Designing a helical minibinder against an XRE family regulator

The site on this XRE family transcriptional regulator from Bacillota posed a mixed chemical problem: oily side chains lay among charged ones, so a binder had to cover nonpolar surface without burying unpaired charges. All structures and binding effects here were computed, not measured.

Target sequence: MIKTKNISEMLTSLIEEYRFNKNTLSKYLEITEETIDGVVMGNVECLLDDPALRLKILSKAGFLYFGAIEDKDRQLSGFLEVLVSYHGISKLTIAKMAGVEENDIDRLLVNPPEKIEIEVKYKIAVTVMELRFWLKDCESPI

Starting binder, with two helices facing the site: SEEREEELEELLEEFKELRSLARDMAVILRKRLEANKDDDDDDDDEDAEEFLEFAEDAQEFLDAKIEAIEEFREENQ

A model of the two together, with the target as the first chain:
């Protein structure tokens, strides 16, 4: 389980290593910059008293942090899988929108992902980014 | 009341968004751990395993909260 002290380390890395804008981060997490500064310094008592707030902050900060450090091909593969498995968007639909072959989608869905031409991967990545943005609230069981 | 119902709808939407975030994070973490299972030199995988457990626990917690809110609203219609 992610502990409260791990949130301090994640926020510190986002701000100091990844140079994430603190004002933007405060809006994303829905807490003040002062609270962020406190958490970075180890002052996490506000999170301990509110389980729902703790879960929100750990989830949102954790996802952002792991998105910064995780292998990009693996992230693309994961987001493709989410679109297919949870949003009901077929591999054929993604391929047609990206202007690529369906087999290129298959090769990215293999774990670990197969290497494909960078131009093809770029088209798929942009398409995935757009679909995840527009369809985030649209889930469909397969 | 209408104010209470609106607050419940907003809370429900927030929990569903967090549930989806936790689910997506778990998908990525599972792929990482499966791809690395034969790698002996992987202290980073301990953190990934811990965060996957958190993401799965968060989904379970959020599923329970969503169900409770939906039951409450149905019973108070």
């Amino acid at each position: 389980m992610i502990k409260t002290k791990n949130i301090s380390e994640m926020l510190t890395s986002l701000i100091e290593e990844y140079r994430f804008n603190k004002n933007t981060l405060s809006k994303y997490l829905e807490i003040t910059e002062e609270t962020i500064d406190g958490v970075v310094m180890g002052n996490v008592e506000c999170l301990l008293d509110d389980p729902a707030l703790r879960l929100k902050i750990l989830s949102k900060a954790g996802f952002l942090y792991f998105g910064a450090i995780e292998d990009k091909d693996r992230q693309l593969s994961g987001f493709l899988e989410v679109l297919v498995s949870y949003h009901g968007i077929s591999k054929l639909t993604i391929a047609k929108m990206a202007g690529v072959e369906e087999n290129d989608i298959d090769r990215l869905l293999v774990n670990p992902p197969e290497k494909i031409e960078i131009e093809v991967k770029y088209k798929i990545a942009v398409t995935v980014m757009e679909l995840r943005f527009w369809l985030k609230d649209c889930e469909s069981p397969i | 009341s209408e104010e209470r119902e609106e607050e419940l709808e907003e809370l429900l939407e927030e929990f569903k968004e967090l549930r989806s975030l936790a689910r997506d994070m778990a998908v990525i973490l599972r792929k990482r751990l499966e791809a690395n299972k034969d790698d002996d030199d992987d202290d980073d995988d301990e953190d990934a395993e811990e965060f996957l457990e958190f993401a799965e626990d968060a989904q379970e917690f959020l599923d329970a909260k969503i169900e409770a809110i939906e039951e409450f609203r149905e019973e108070n219609q």

Each trial altered the parent, the best design so far. Changed residues always belong to the binder, and the residues they touched to the target.

Trial 1 put asparagine in place of Val27, which lay against Gly78, Glu81 and Val82, and isoleucine in place of Phe51 and Leu62, which touched Ile2 and Leu55 respectively. The variant was predicted to bind far more weakly than the parent. No reliable complex emerged; burying a polar amide may have contributed.

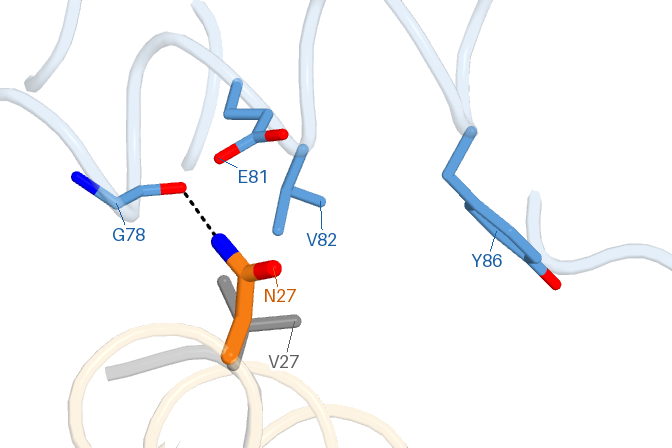
Asparagine in place of Val27 near Gly78, Glu81 and Val82, with the old side chain gray, the new orange and target residues blue. These views use one predicted model apiece and draw its polar contacts as dashes; the text counts only contacts that most of the models share.

Trial 2 put serine in place of Glu14 (paired with Lys56), threonine in place of Ser20 (hydrogen-bonded to Glu139), and leucine in place of Glu50 (grazing Ile2) and Phe51. Predicted binding was preserved, and the parent stayed. Both polar links faded while Leu51 reached Phe63 and Phe66, perhaps compensating.

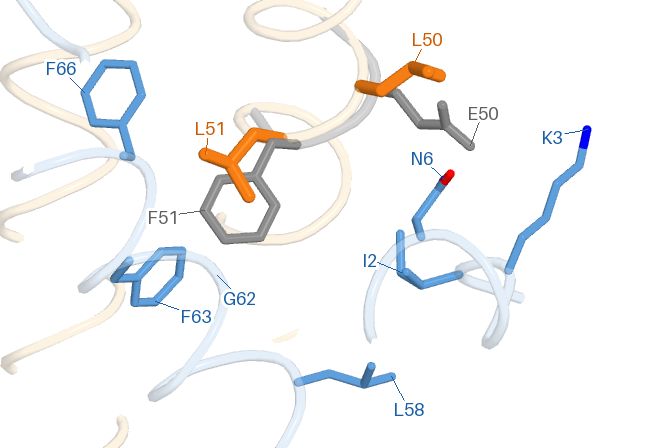
Leucine in place of Phe51 and Glu50, with Ile2, Phe63 and Phe66.

Trial 3 put valine in place of Arg23 (touching Tyr86 and Glu139), tyrosine in place of Ile28 (against Phe79) and Phe54 (against Ile2, Leu58 and Ser59), and aspartate in place of Glu50. Expected binding was much weaker than the parent's. Placement became uncertain, possibly through crowding or the loss of arginine's salt bridge.

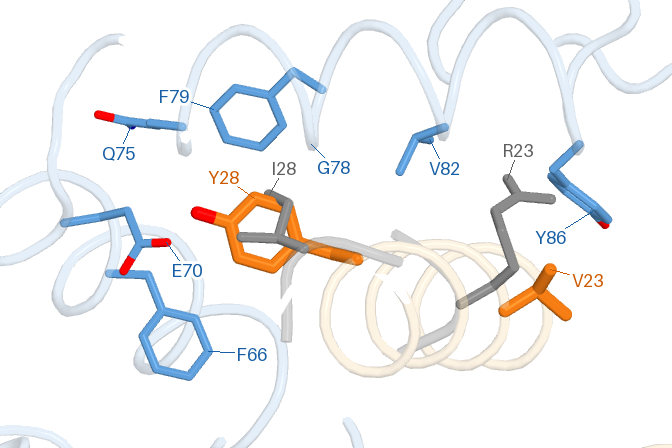
Tyrosine in place of Ile28 and valine in place of Arg23, with Phe79 and Tyr86.

Trial 4, on the second helix, put tryptophan in place of Phe54, leucine in place of Ala58 (grazing Leu55) and glutamate in place of Phe61 (against Leu55). This variant bound more tightly in the prediction and became the parent. Trp54 added Met10 and Gly62 as neighbours, the new leucine met the target's Leu58, and Glu61 paired with Arg54 while still touching Leu55. Fuller packing and charge pairing probably helped, though no change was isolated.

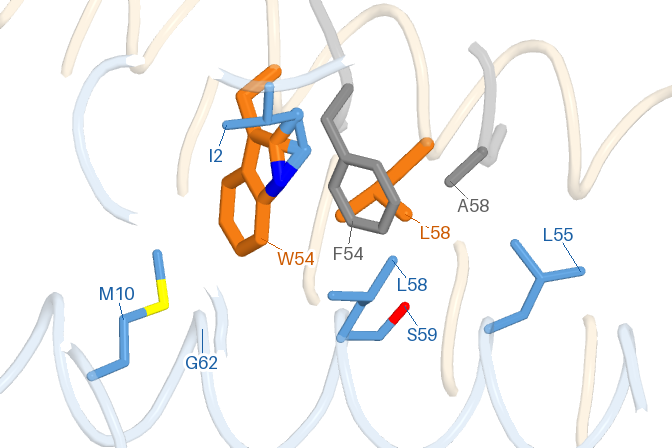
Tryptophan in place of Phe54 and leucine in place of Ala58, with the target's Met10, Leu58 and Gly62.

Trial 5 put glycine in place of Leu21 (against Lys60 and Phe63), leucine in place of Met25 (against Gly62, Phe63 and Phe66) and arginine in place of Lys31 (bonded to Ser77, Glu81 and Asn111). Modelled binding stayed level, so none was kept. Leu25 still covered both rings, and Arg31 traded the Glu81 salt bridge for a hydrogen bond to Leu109's backbone. Gly21 hardly reached Phe63, suggesting that this packing was dispensable or compensated.

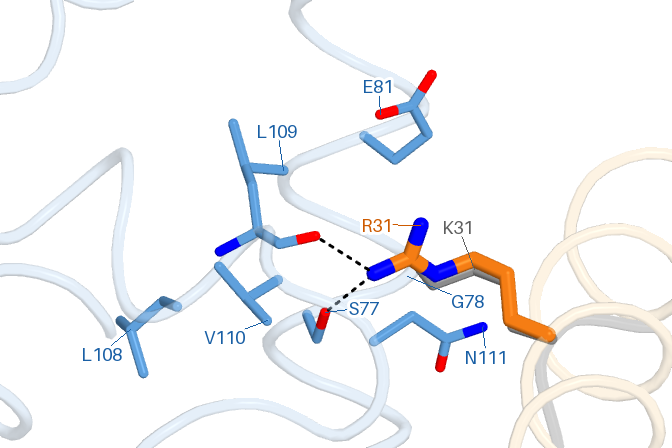
Arginine in place of Lys31, with Ser77, Glu81, Leu109 and Asn111.

Trial 6 put glutamine in place of Met25, alanine in place of Trp54, proline in place of Glu61 and isoleucine in place of Lys65, which touched Leu55. The variant was predicted to bind far more weakly than the parent. It found no dependable placement; alanine removed a large contact surface, and proline may have disrupted the helix.

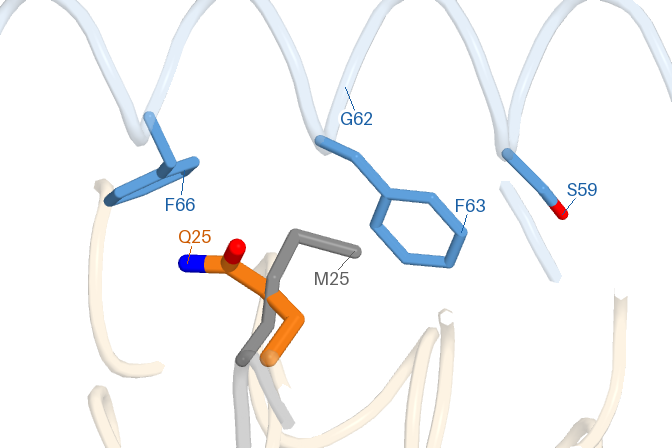
Glutamine in place of Met25, with Gly62, Phe63 and Phe66.

Trial 7 put tyrosine in place of Ile28, now enclosed by Phe66, Glu70, Arg74, Gln75, Gly78 and Phe79. It also put phenylalanine in place of Asn36 (grazing Arg74) and leucine in place of Phe51 (now against Met10, Tyr65, Phe66 and Ile69). Predicted binding was severely impaired, with no convincing complex. Leu51 had been tolerated in the earlier parent, casting more suspicion on the new rings.

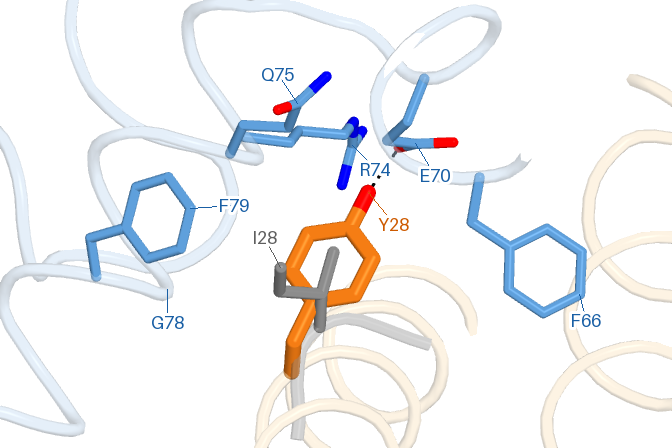
Tyrosine in place of Ile28, with Phe66, Gly78 and Phe79.

Trial 8 put serine in place of Phe15 (against Ala52) and Asn36, and phenylalanine in place of Ile28 and Leu62. Expected binding was much weaker than the parent's. Neither serine held a contact, and Phe62 added Ser59. Phe28 kept Phe66, Gly78 and Phe79 but lost the pocket's polar rim, perhaps because a flat ring fitted poorly.

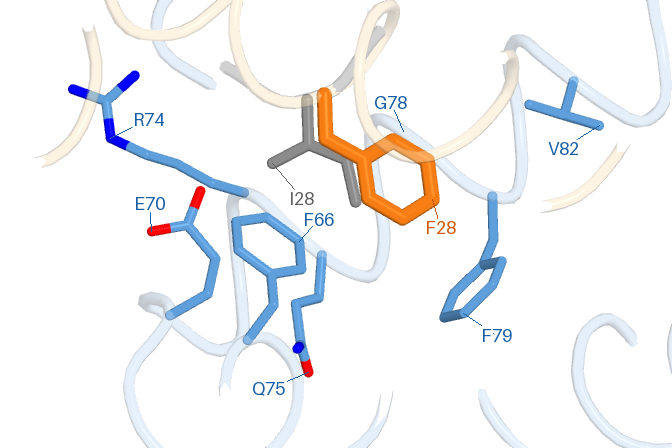
Phenylalanine in place of Ile28, with Phe66, Gln75 and Phe79.

Trial 9 put phenylalanine in place of Leu21 and Asp24 (touching Val82, paired with Arg132), glutamine in place of Glu34 (grazing Asn111) and methionine in place of Ala35 (against Asn111 and Pro112). This variant bound far less tightly in the prediction. Phe21 kept only Phe63, while Phe24 reached Phe66, Gly78 and Phe79. That extra packing may not have repaid the lost salt bridge.

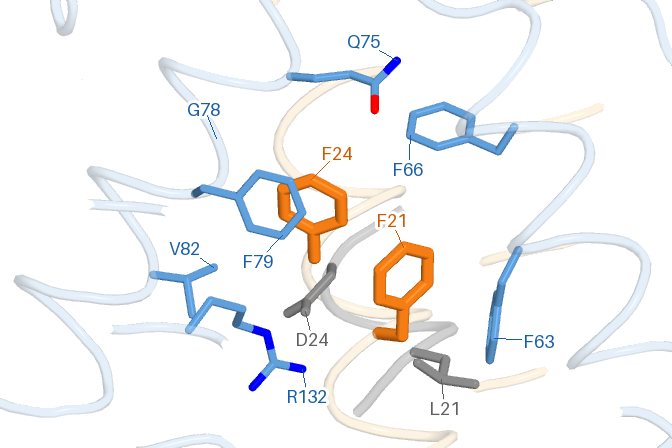
Phenylalanine in place of Asp24 and Leu21, with Phe63, Phe79 and Arg132.

Trial 10 put phenylalanine in place of Leu18 (against Lys56, Ser59 and Lys60) and Glu61, and glutamate in place of Leu21. Modelled binding fell steeply. Phe18 shifted toward Phe63, and Glu21 paired with Lys60 but also pressed against Phe63. Charge beside that ring, or losing the Arg54 pairing, could have been costly.

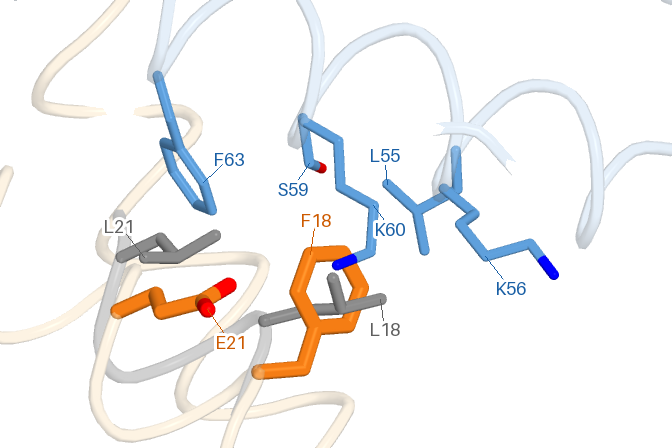
Phenylalanine in place of Leu18 and glutamate in place of Leu21, with Lys60 and Phe63.

Trial 11 put tyrosine in place of Ile28, valine in place of Leu29 (against Phe66), histidine in place of Glu34 and aspartate in place of Asn36. The variant was predicted to bind far more weakly than the parent. Tyr28 again accompanied an unreliable complex, suggesting that it overfilled the pocket.

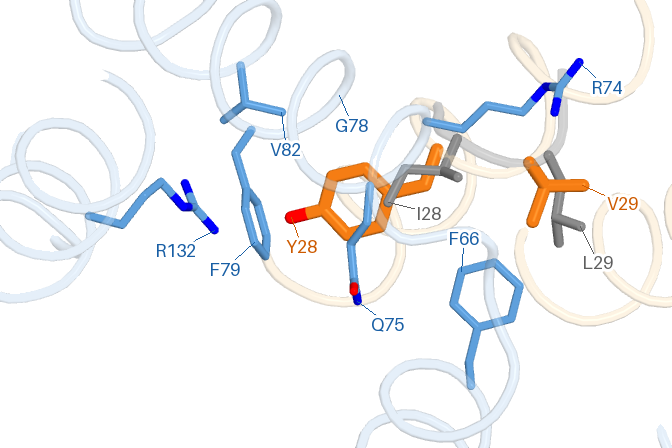
Tyrosine in place of Ile28 and valine in place of Leu29, with Phe66 and Phe79.

Trial 12 put valine in place of Glu14 and Met25, and phenylalanine in place of Leu29. Predicted binding was impaired. Val14 lost the Lys56 salt bridge, Val25 kept Phe63 and Phe66, and Phe29 added Glu70. Comparable losses had been tolerated before, so the contacts explained little; valine's poor helix propensity may have mattered.

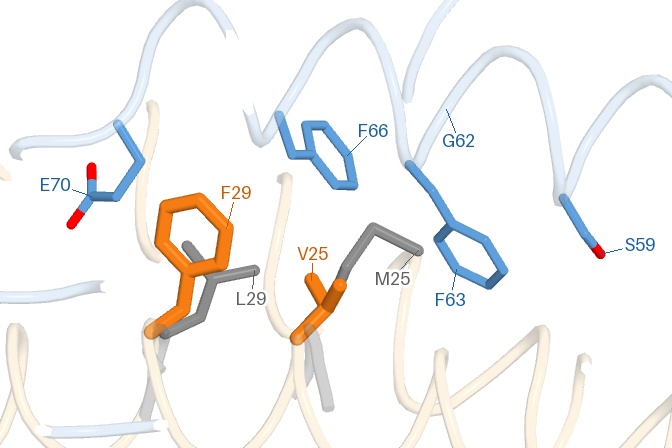
Valine in place of Met25 and phenylalanine in place of Leu29, with Phe63, Phe66 and Glu70.

Trial 13 put aspartate in place of Glu14, methionine in place of Glu50 (now hydrogen-bonded to Thr4) and phenylalanine in place of Lys65. Expected binding was on par with the parent's, and the parent stayed. Asp14 and Met50 held no lasting contacts, while Phe65 spread over Pro51, Ala52 and Leu55, possibly balancing those losses.

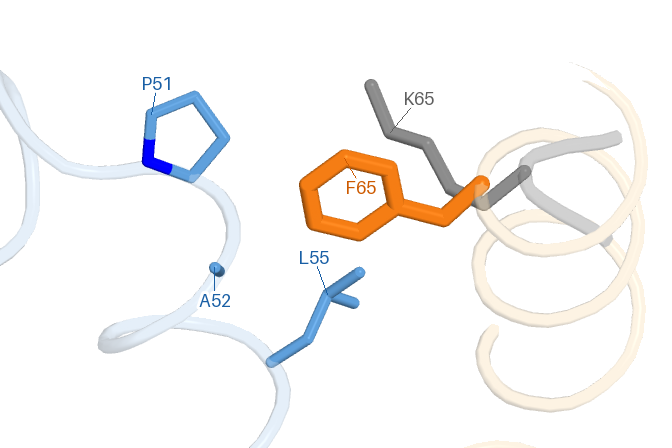
Phenylalanine in place of Lys65, with Pro51, Ala52 and Leu55.

Trial 14 put tyrosine in place of Phe15, aspartate in place of Ile28, leucine in place of Lys31 and glutamate in place of Lys65. This variant bound far less tightly in the prediction and could not be placed reliably. Aspartate probably brought charge against the pocket's rings, and leucine could not supply lysine's side-chain bonds.

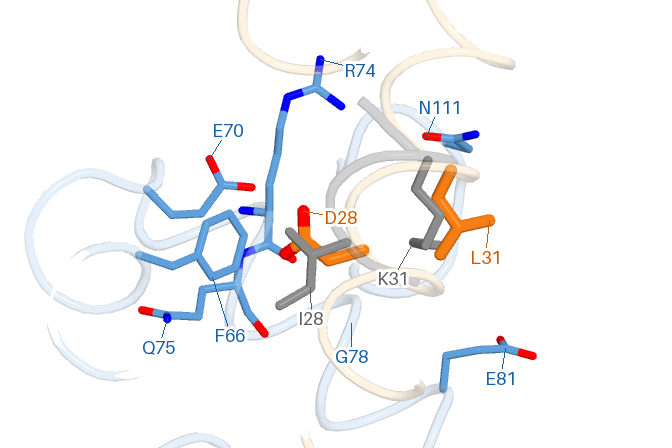
Aspartate in place of Ile28 and leucine in place of Lys31, with Phe66, Glu81 and Asn111.

Trial 15 put alanine in place of Glu14, lysine in place of Ile28, and phenylalanine in place of Arg32 (paired with Glu70, beside Arg74) and the binder's Leu58. Modelled binding fell steeply, leaving no credible complex. Positive charge seemed to suit the pocket no better than negative, though the other changes could have contributed.

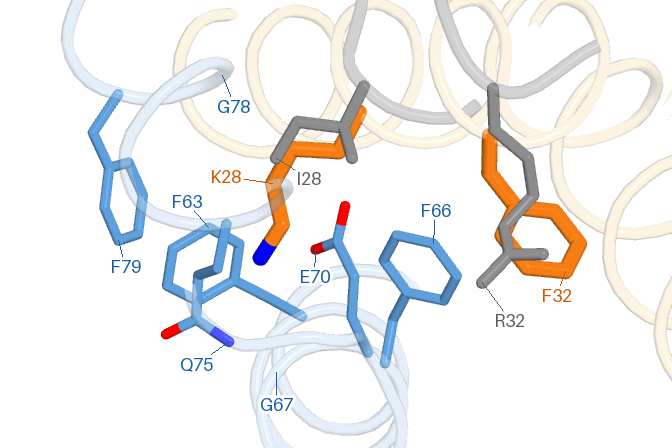
Lysine in place of Ile28 and phenylalanine in place of Arg32, with Phe66, Glu70 and Phe79.

Trial 16 put phenylalanine in place of Leu29, arginine in place of Lys31, and histidine in place of Arg32 and Phe51. The variant was predicted to bind more strongly than the parent and replaced it. Phe29 covered Phe66 and Glu70, Arg31 again reached Leu109's backbone, and His51 retained only Phe66. His32 hydrogen-bonded to Glu70, plausibly relieving repulsion from Arg74. Phe29 and Arg31 had each appeared without a gain, so credit belonged to the combination.

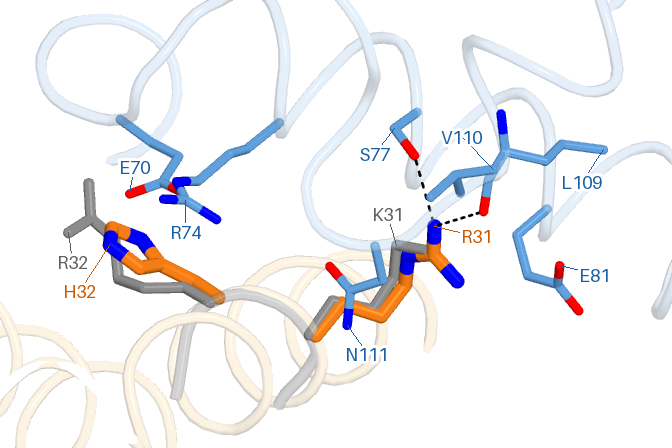
Arginine in place of Lys31 and histidine in place of Arg32, with Glu70, Arg74 and Leu109.

The best design combined the changes of trials 4 and 16, and was predicted to bind far better than the start, with a confidently modelled interface.

Final sequence: SEEREEELEELLEEFKELRSLARDMAVIFRRHLEANKDDDDDDDDEDAEEHLEWAEDLQEELDAKIEAIEEFREENQ

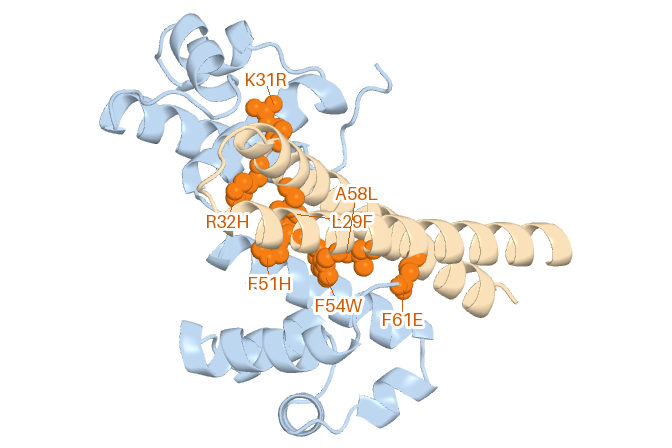
The final complex, with the target pale blue, the binder pale orange and side chains differing from the start as orange spheres.

The predictions favored a nonpolar core over the target's Phe63, Phe66 and Phe79: isoleucine at binder position 28, methionine or leucine at 25, leucine or phenylalanine at 29, and tryptophan at 54 with leucine at 58. Around it they favored matched polar partners: binder Arg23 with target Glu139, Asp24 with Arg132, Glu61 with Arg54, His32 with Glu70, and arginine or lysine at 31 reaching Ser77 and Asn111. Positions 14 and 50 appeared more forgiving. Since changes always came in groups, each assignment remained an inference. The predictions argued most consistently against rings or charges at 28, and more tentatively against polar residues at 25 or 27, shrinking 54, proline within a helix, or trading the salt bridges at 23, 24 and 61 for oily bulk.